Biochemist: A methionine on one of the target's strands lies against a leucine, an isoleucine and several phenylalanines of our 66-residue minibinder. The target is an RTX toxin-activating lysine-acyltransferase from Neisseriaceae.

Its sequence is: MMQFEGIDITAPAMFPHDSWNRAETLGAITWLWLRTSPYREAPLSELDKYVLPVLDNGQFALFTEQGRVFGYLSWAAFNQETEAQYLQSDNVLHIPANWQSGNRIWLIDWFAPFGDSLRMKTLARRYLFPRSQAHSLYHKTQHGKPKIMRFTGE

The starting binder is: NDEEIEKKAMKLFKRYKKKLGVDDDDDDDIIDLSYVPDDDLSEEDKKILDDFLDLFFKSNFYRRHQ

Predicted starting complex, target first:
Amino acid sequence: MMQFEGIDITAPAMFPHDSWNRAETLGAITWLWLRTSPYREAPLSELDKYVLPVLDNGQFALFTEQGRVFGYLSWAAFNQETEAQYLQSDNVLHIPANWQSGNRIWLIDWFAPFGDSLRMKTLARRYLFPRSQAHSLYHKTQHGKPKIMRFTGE
Amino acid sequence: NDEEIEKKAMKLFKRYKKKLGVDDDDDDDIIDLSYVPDDDLSEEDKKILDDFLDLFFKSNFYRRHQ
Repeated sequence: MMQFEGIDITAPAMFPHDSWNRAETLGAITWLWLRTSPYREAPLSELDKYVLPVLDNGQFALFTEQGRVFGYLSWAAFNQETEAQYLQSDNVLHIPANWQSGNRIWLIDWFAPFGDSLRMKTLARRYLFPRSQAHSLYHKTQHGKPKIMRFTGE
Repeated sequence: NDEEIEKKAMKLFKRYKKKLGVDDDDDDDIIDLSYVPDDDLSEEDKKILDDFLDLFFKSNFYRRHQ
């Protein structure tokens, strides 16, 4: 667990020498789920698809301020072929090895139920992906054509 | 509503892109959040960006569960 600007960040893939607890981390993520519509109503089995594999590969960040968890994000690292498949379907994420197929970073989950998305953006740009890029898909409701949102590091 | 949140956010991104002197190009399919600075934002601009990020990531959840 590393502290940045008064925020504790648990991110095992970025800080591999920091200790962390899997069950405690899962509890914190689930607590954020209860605070986040529509995740509050999701079946528990969704943890098996999108959270448990991430705890295994360490490709997440959990944000805590003065002992209070306020945010979570996760990412996959794709090769070119897996990236192209992801643009067509989420099904690639159901194979755990695909999360670590290459070096093209894609943000997958983002929970900020207390209005801290801007803080998380800043922290991710400065301390998780400095001097690099991460991407995510935005599926527009108006046109059906997705946009790629880019998070360029500092 | 979601359409207004998106519309305000797209105007915000275009405004800050122009302030950086980046020429209008044909990459409307890619929007870089770094065009909006991390500091010195008005409270109105902060709210627009926060609302959009919330909408953005929620939409991915609904796509997965169709």

Structural biologist: Every structure and change in binding here is computed, and none is confirmed by measurement. That methionine is Met149. Edited residues are always the binder's, their partners the target's, and each variant is compared with the working design, initially the starting binder.

Biochemist: Take Val36 to Ala, Phe52 to Arg, Phe61 to Leu and Tyr62 to Phe. Val36's backbone bonds to Lys121, Phe52 covers Tyr138 and Met149, and the other two rings meet target Pro38. Would this make a poorer binder?

Structural biologist: Yes, a far poorer one, by prediction. Ala36 and Arg52 have no steady partners, Leu61 makes fewer contacts, and Phe62 leaves Pro38. Putting charge on a hydrophobic patch may hurt, though no edit is isolated.

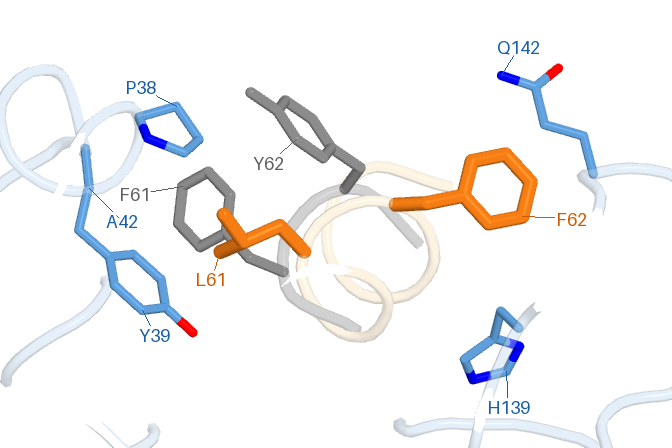
Phe61 to Leu and Tyr62 to Phe near target Pro38, Tyr39 and His139, with old side chains gray, new ones orange and target residues blue. The close-ups each come from a single predicted structure, whose polar contacts are dashed; the discussion ignores those that don't recur across predictions.

Biochemist: Consider Asp28 to Glu, Ser34 to Thr, Lys58 to Ala and Tyr62 to Lys. Asp28's backbone bonds to Lys147, Ser34 grazes Thr152, and Lys58 and Tyr62 lie by target Pro38. Is binding diminished?

Structural biologist: No, it is predicted to be about the same. Glu28 keeps the backbone bond, Thr34 bonds to Thr152's backbone, and Lys62 still reaches Pro38, so that ring seems dispensable.

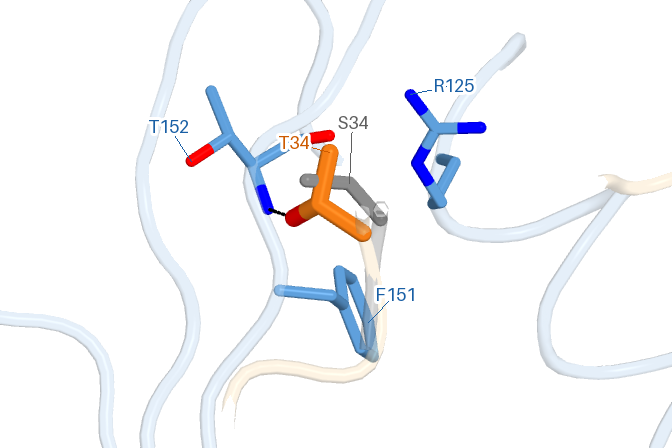
Ser34 to Thr beside target Arg125, Phe151 and Thr152.

Biochemist: What about Asp32 to Glu, Val36 to Ile, Tyr62 to Trp and Arg63 to Tyr? Asp32 forms a salt bridge with Arg150, and Arg63 with Asp90. Stronger or weaker?

Structural biologist: Neither; the models look equivalent. Glu32 keeps its bridge, and Tyr63 rests against Asp90 and His139, perhaps replacing charge pairing with packing.

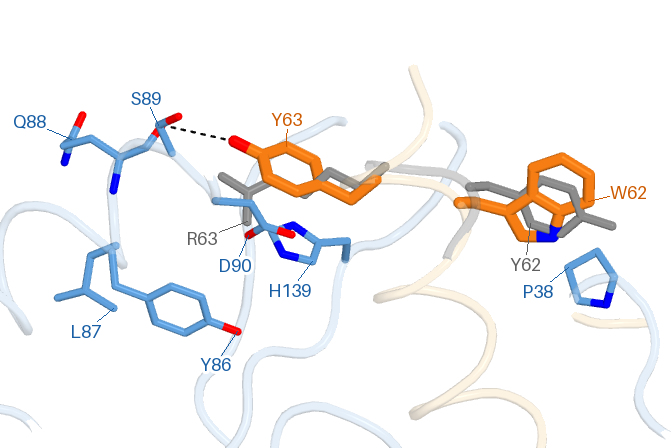
Arg63 to Tyr and Tyr62 to Trp near target Pro38, Asp90 and His139.

Biochemist: Try Phe13 to Met, Leu33 to Tyr, Ser34 to Val and Leu49 to Tyr. Phe13 and Leu33 touch Met149, while Leu49 touches Leu118 and Lys121. Does this gain binding?

Structural biologist: No, it is predicted to lose binding. Met13 leaves Met149 and Tyr49 loses Lys121, while Tyr33 keeps the old partners. Two bulky tyrosines may fit poorly, but the contacts don't settle it.

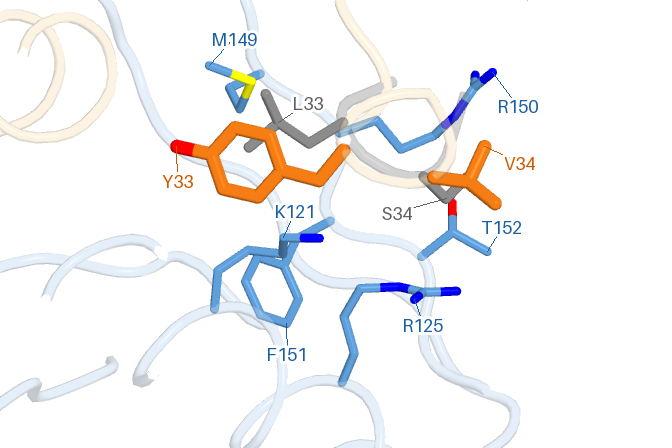
Leu33 to Tyr and Ser34 to Val near target Lys121, Met149 and Phe151.

Biochemist: Now Asp28 to Phe, Ile30 to Leu, Asp38 to Leu and Leu55 to Ile. Ile30 lies on Arg150, Leu55 grazes Tyr138, and Asp38 bridges Lys121 and Arg125. Will it bind worse?

Structural biologist: Yes, worse in the prediction. Phe28 loses Lys147, and Leu38 touches Thr122 and Arg125 but cannot form salt bridges. That basic patch probably prefers an acid.

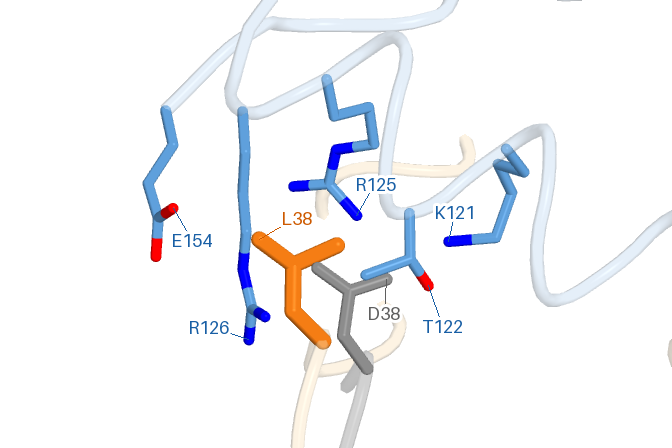
Asp38 to Leu among target Lys121, Thr122, Arg125 and Arg126.

Biochemist: Swap in Glu3 to Ser, Ile30 to Glu, Ser34 to Glu and Leu41 to Phe. Besides Ile30's contact with Arg150, these residues only skim the target. Does the hold change?

Structural biologist: Yes, the modelled hold weakens, although Glu30 bridges Arg150 and Phe41 meets Leu118. Extra acids in an already acidic stretch might cost more than the bridge returns.

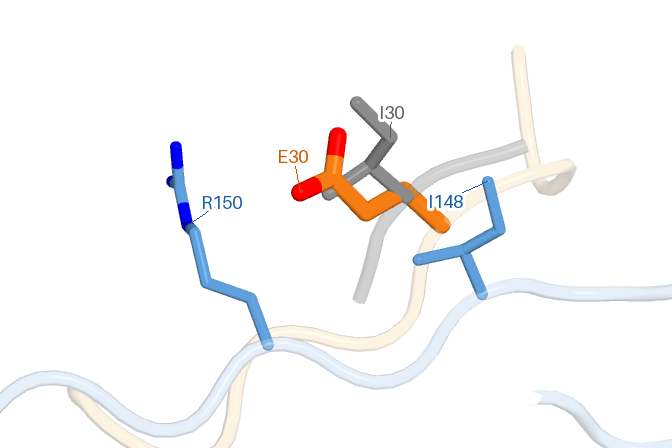
Ile30 to Glu beside target Ile148 and Arg150.

Biochemist: Suppose we have Ser34 to Thr and Phe56 to Trp. Phe56 sits against Ser136, Leu137, Tyr138, Met149 and Phe151. A poorer binder?

Structural biologist: No, about as good, by prediction. The indole bonds to Ser136 and reaches Lys147 and Ile148, but loses Phe151, and binder Ile31 loses Met149. The changes may cancel.

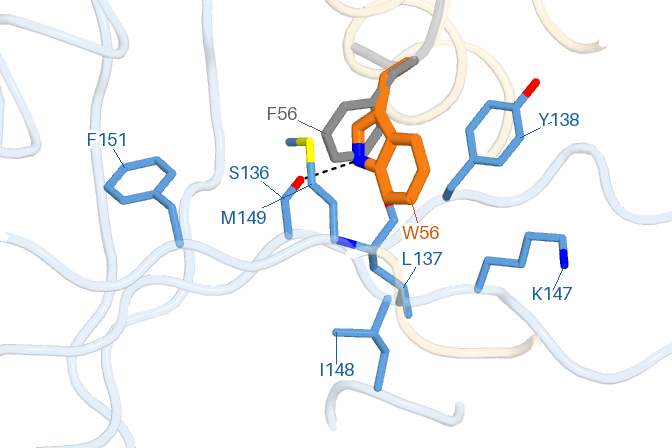
Phe56 to Trp among target Ser136, Tyr138, Ile148 and Met149.

Biochemist: Combine Asp29 to Asn, Ile31 to Val, Phe56 to Trp and Lys58 to Ala. Asp29 bridges Lys145, and Ile31 touches Lys147 and Met149. Is binding diminished?

Structural biologist: No, predicted binding holds level. The bridge and Ile31's packing go, but both positions keep their backbone bonds to the target strand, which may matter more. Trp56 again bonds to Ser136.

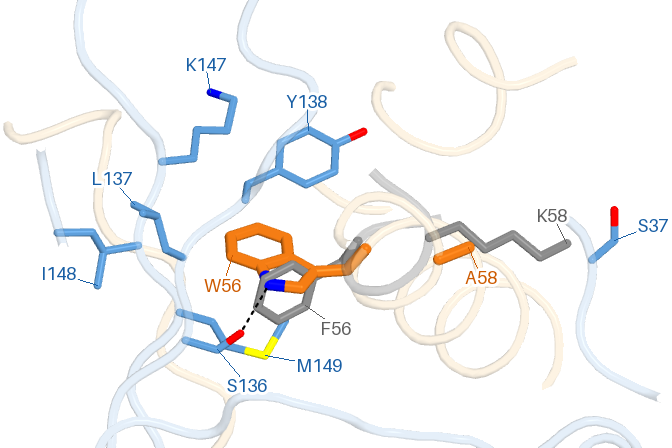
Phe56 to Trp and Lys58 to Ala near target Ser37, Ser136 and Met149.

Biochemist: And Ile30 to Thr with His65 to Phe? Ile30 leans on Arg150, and His65 hydrogen-bonds to target Glu46. A stronger or weaker candidate?

Structural biologist: It seems equivalent in the models. Thr30, also beta-branched and suited to a strand, touches Ile148 and Arg150. Phe65 gives up the bond but lies against target Pro43 and Glu46.

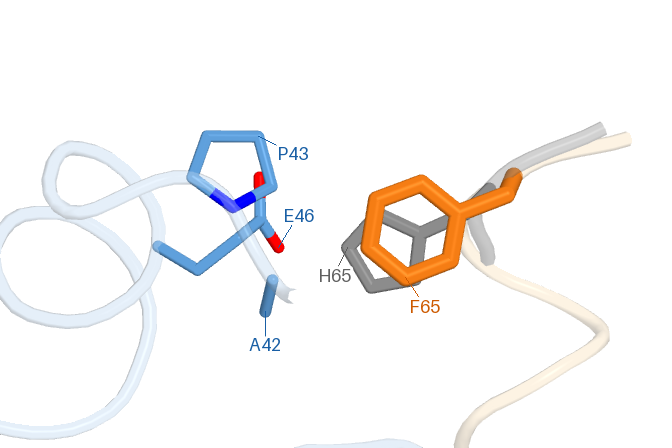
His65 to Phe near target Ala42, Pro43 and Glu46.

Biochemist: Take Leu53 to Lys and Arg63 to Pro. Leu53 contacts Ser117, and Arg63 engages Asp90 and His139. Is this a gain?

Structural biologist: No, a large predicted loss. Lys53 only brushes Leu118, and Pro63 has no steady partner. Proline may disrupt the helix, and lysine may be unwelcome in a largely nonpolar spot; either could be responsible.

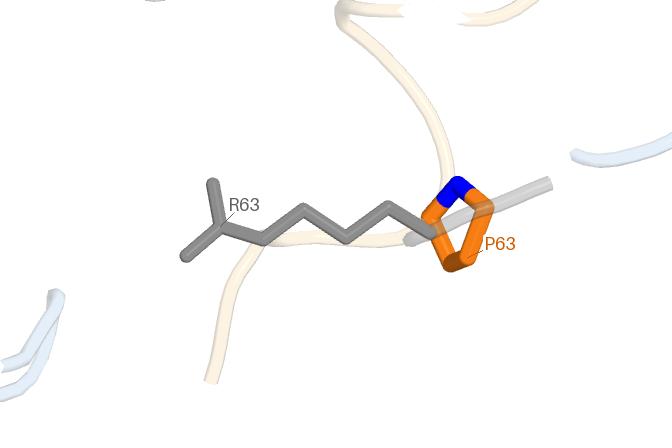
Arg63 to Pro, with the old binder overlaid on the new pose and no target residue near enough to draw.

Biochemist: Consider Phe56 to Trp, Lys58 to Ala, Asn60 to Gly and Tyr62 to Lys. Asn60 bonds to Leu137's backbone. Will this bind worse?

Structural biologist: No, about equally, as computed. Gly60 loses that bond and positions 58 and 62 lose contact, while Trp56 finds Ser136. Those three lost contacts seem minor, unless the indole compensates.

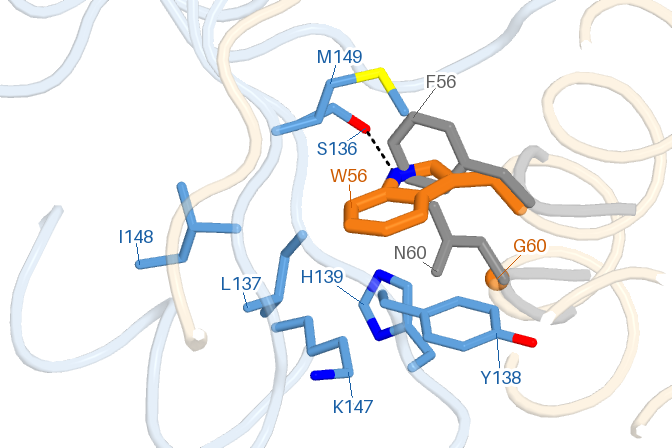
Phe56 to Trp and Asn60 to Gly near target Ser136, Leu137 and His139.

Biochemist: Swap in Phe13 to Tyr and Phe61 to Met. Phe13 touches Met149, and Phe61 covers target Pro38, Tyr39 and Ala42. Any difference in hold?

Structural biologist: Not really, the prediction says. Tyr13 has no steady partner and Met61 keeps only Tyr39, so neither phenylalanine appears essential.

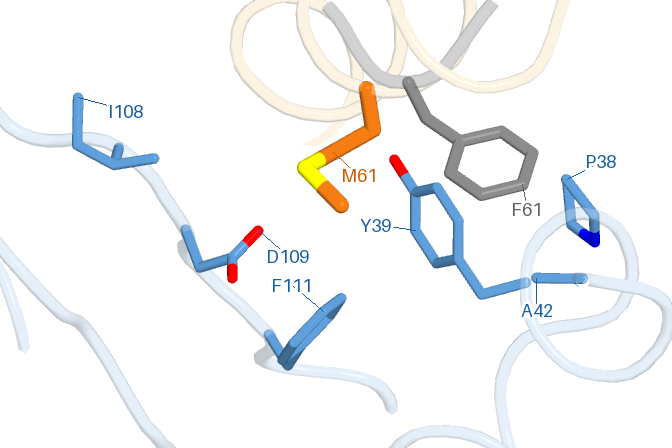
Phe61 to Met near target Pro38, Tyr39 and Ala42.

Biochemist: Suppose Glu3 to Gln, Glu6 to Thr, Asp32 to Ala and Lys46 to Arg. Glu3 grazes Gln142, Glu6 bridges Lys140, Asp32 bridges Arg150, and Lys46 touches Leu118. A poorer binder?

Structural biologist: Yes, it is expected to be poorer. Arg46 keeps Leu118 and Thr6 bonds to Tyr138, but both salt bridges vanish, and either loss could contribute.

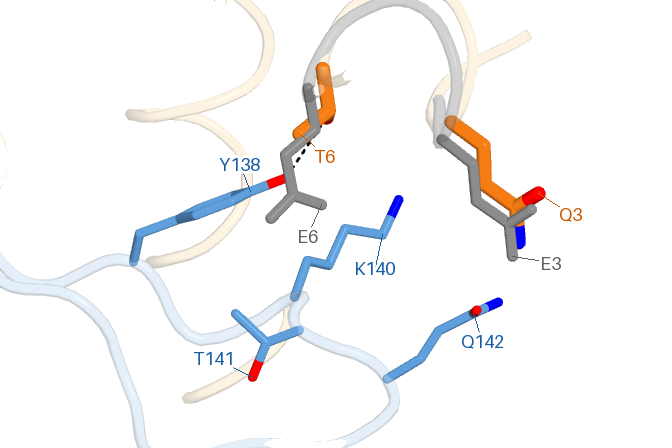
Glu6 to Thr and Glu3 to Gln near target Tyr138, Lys140 and Gln142.

Biochemist: What of Glu6 to Leu with Lys58 to Ala? Glu6 engages both Tyr138 and Lys140, whereas Lys58 makes only glancing contact. Is binding diminished?

Structural biologist: No, it is undiminished in the models. Leu6 just skims Tyr138, but binder Asp2 takes over Lys140. That points tentatively to Asp32 as the costlier loss in the previous variant.

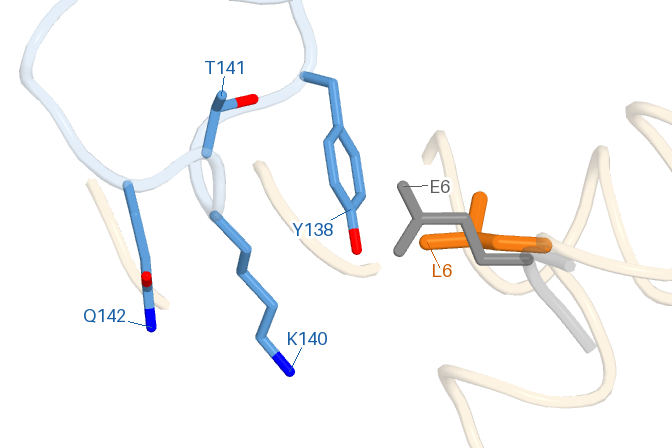
Glu6 to Leu near target Tyr138 and Lys140.

Biochemist: Try Asp50 to Gln and Tyr62 to Asp. Asp50 bonds to Leu118's backbone, and Tyr62 touches target Pro38. Stronger or weaker?

Structural biologist: Neither, by prediction. Gln50 bonds to the backbones of Ser117 and Leu118, while Asp62 has no steady partner. Position 50 apparently needs no charge.

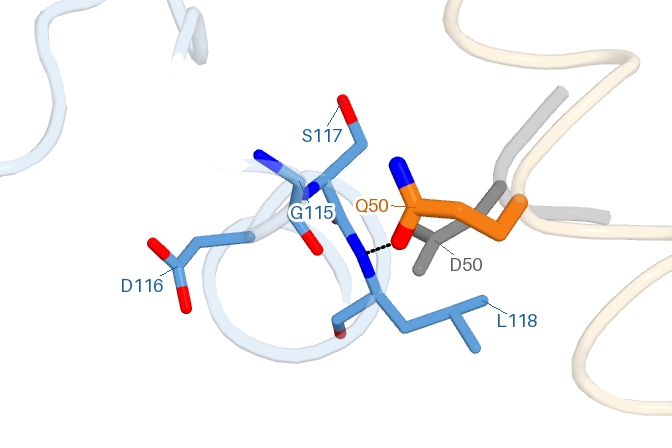
Asp50 to Gln beside target Gly115, Ser117 and Leu118.

Biochemist: Take Leu53 to Ser, where the leucine rests on Ser117, with Tyr62 to Asn. Does it gain binding?

Structural biologist: No, the computed effect is neutral. Ser53 hydrogen-bonds to Ser117, and Asn62 loses target Pro38. So the earlier trouble with Lys53 and Pro63 was probably not just the missing leucine.

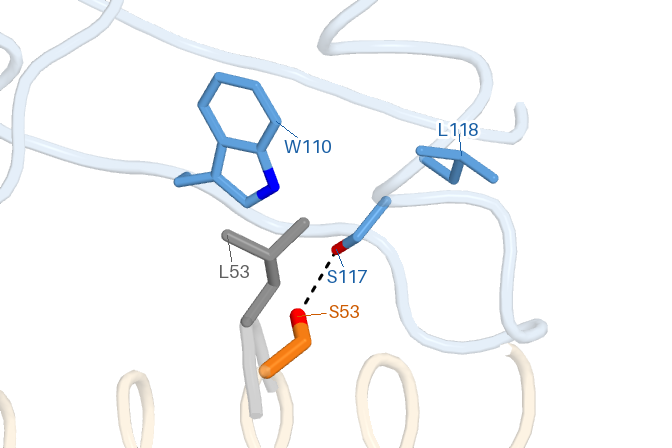
Leu53 to Ser near target Trp110, Ser117 and Leu118.

Biochemist: Combine Asp29 to Asn, Ser34 to Thr, Asp50 to Asn and Leu55 to Asn. The aspartates engage Lys145 and Leu118 respectively; the others graze Thr152 and Tyr138. Will it bind worse?

Structural biologist: No, better in the prediction, and it becomes the working design with all four edits. Asn29 keeps its backbone bond to Ile148, Thr34 bonds to Thr152's backbone, and Asn50 to the backbones of Ser117 and Leu118. Asn55 still only grazes Tyr138. Removing charge near target Asp116 might help, but Gln50 did that in a neutral variant, so credit belongs to the set.

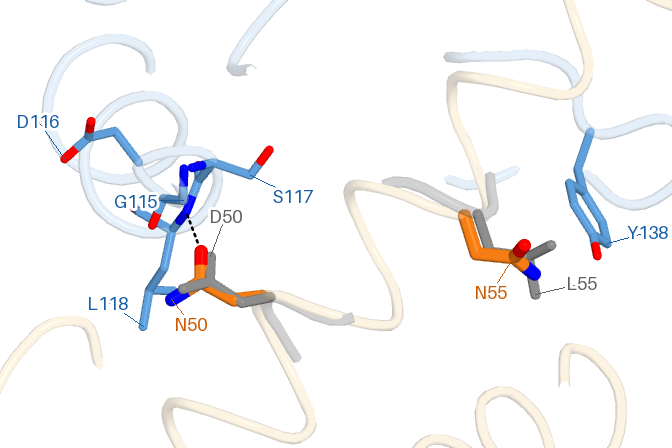
Asp50 to Asn and Leu55 to Asn near target Ser117, Leu118 and Tyr138.

Biochemist: On that working design, swap in Ile31 to Val and Phe56 to Trp. Ile31 now makes only backbone bonds, to Ile148 and Arg150, while Phe56 touches Ser136 through Tyr138 and Met149. Does the hold change?

Structural biologist: Yes, it is predicted to hold on better, and both edits are kept. Val31 retains those bonds and meets Met149; Trp56 bonds to Ser136 and extends to Lys147 and Ile148. The smaller valine may leave room for the indole. This pair appeared in a neutral variant earlier, so the background seems to matter.

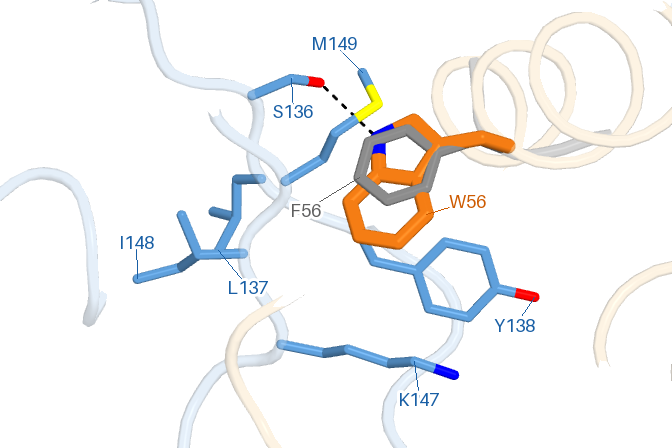
Phe56 to Trp among target Ser136, Tyr138, Lys147 and Met149.

Biochemist: Which design is best overall?

Structural biologist: That one, carrying Asn29, Val31, Thr34, Asn50, Asn55 and Trp56. It is predicted to bind far better than the start, with a confidently modelled interface.

Its sequence is: NDEEIEKKAMKLFKRYKKKLGVDDDDDDNIVDLTYVPDDDLSEEDKKILNDFLDNWFKSNFYRRHQ

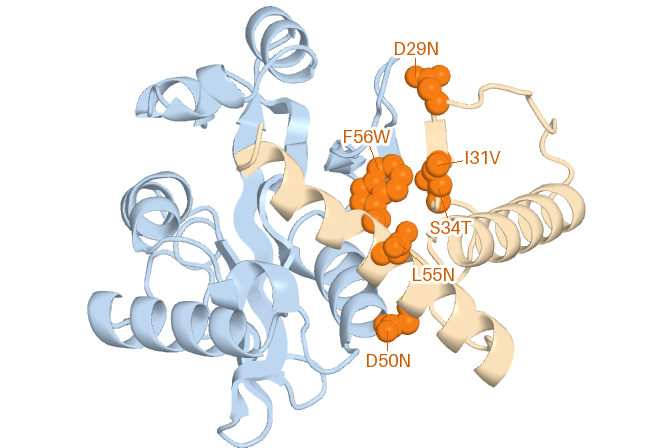
The final complex, with the target pale blue, the binder pale orange and side chains differing from the start as orange spheres.

Biochemist: What does this target want from a binder?

Structural biologist: The predictions favor backbone pairing from binder positions 29 to 33 along target Ile148 to Arg150, with Thr34 reaching Thr152. Around target Met149 they favor nonpolar binder residues: Val31, Leu33, Leu53, Phe57 and Trp56, whose indole also bonds to Ser136. They favor an acid at binder position 32 for Arg150, another at 38 for Lys121 and Arg125, and an amide at 50 for the backbone around Ser117. Binder Arg63 and Arg64 face target Asp90, Asp109 and Glu46, while positions 58 and 62 are forgiving.

They disfavor variants that strip the acids at 32 or 38, put positive charge at 52 or 53, add tyrosines at 33 and 49 or glutamates at 30 and 34, or place proline at 63. Each warning comes from combined edits, so none convicts a single residue.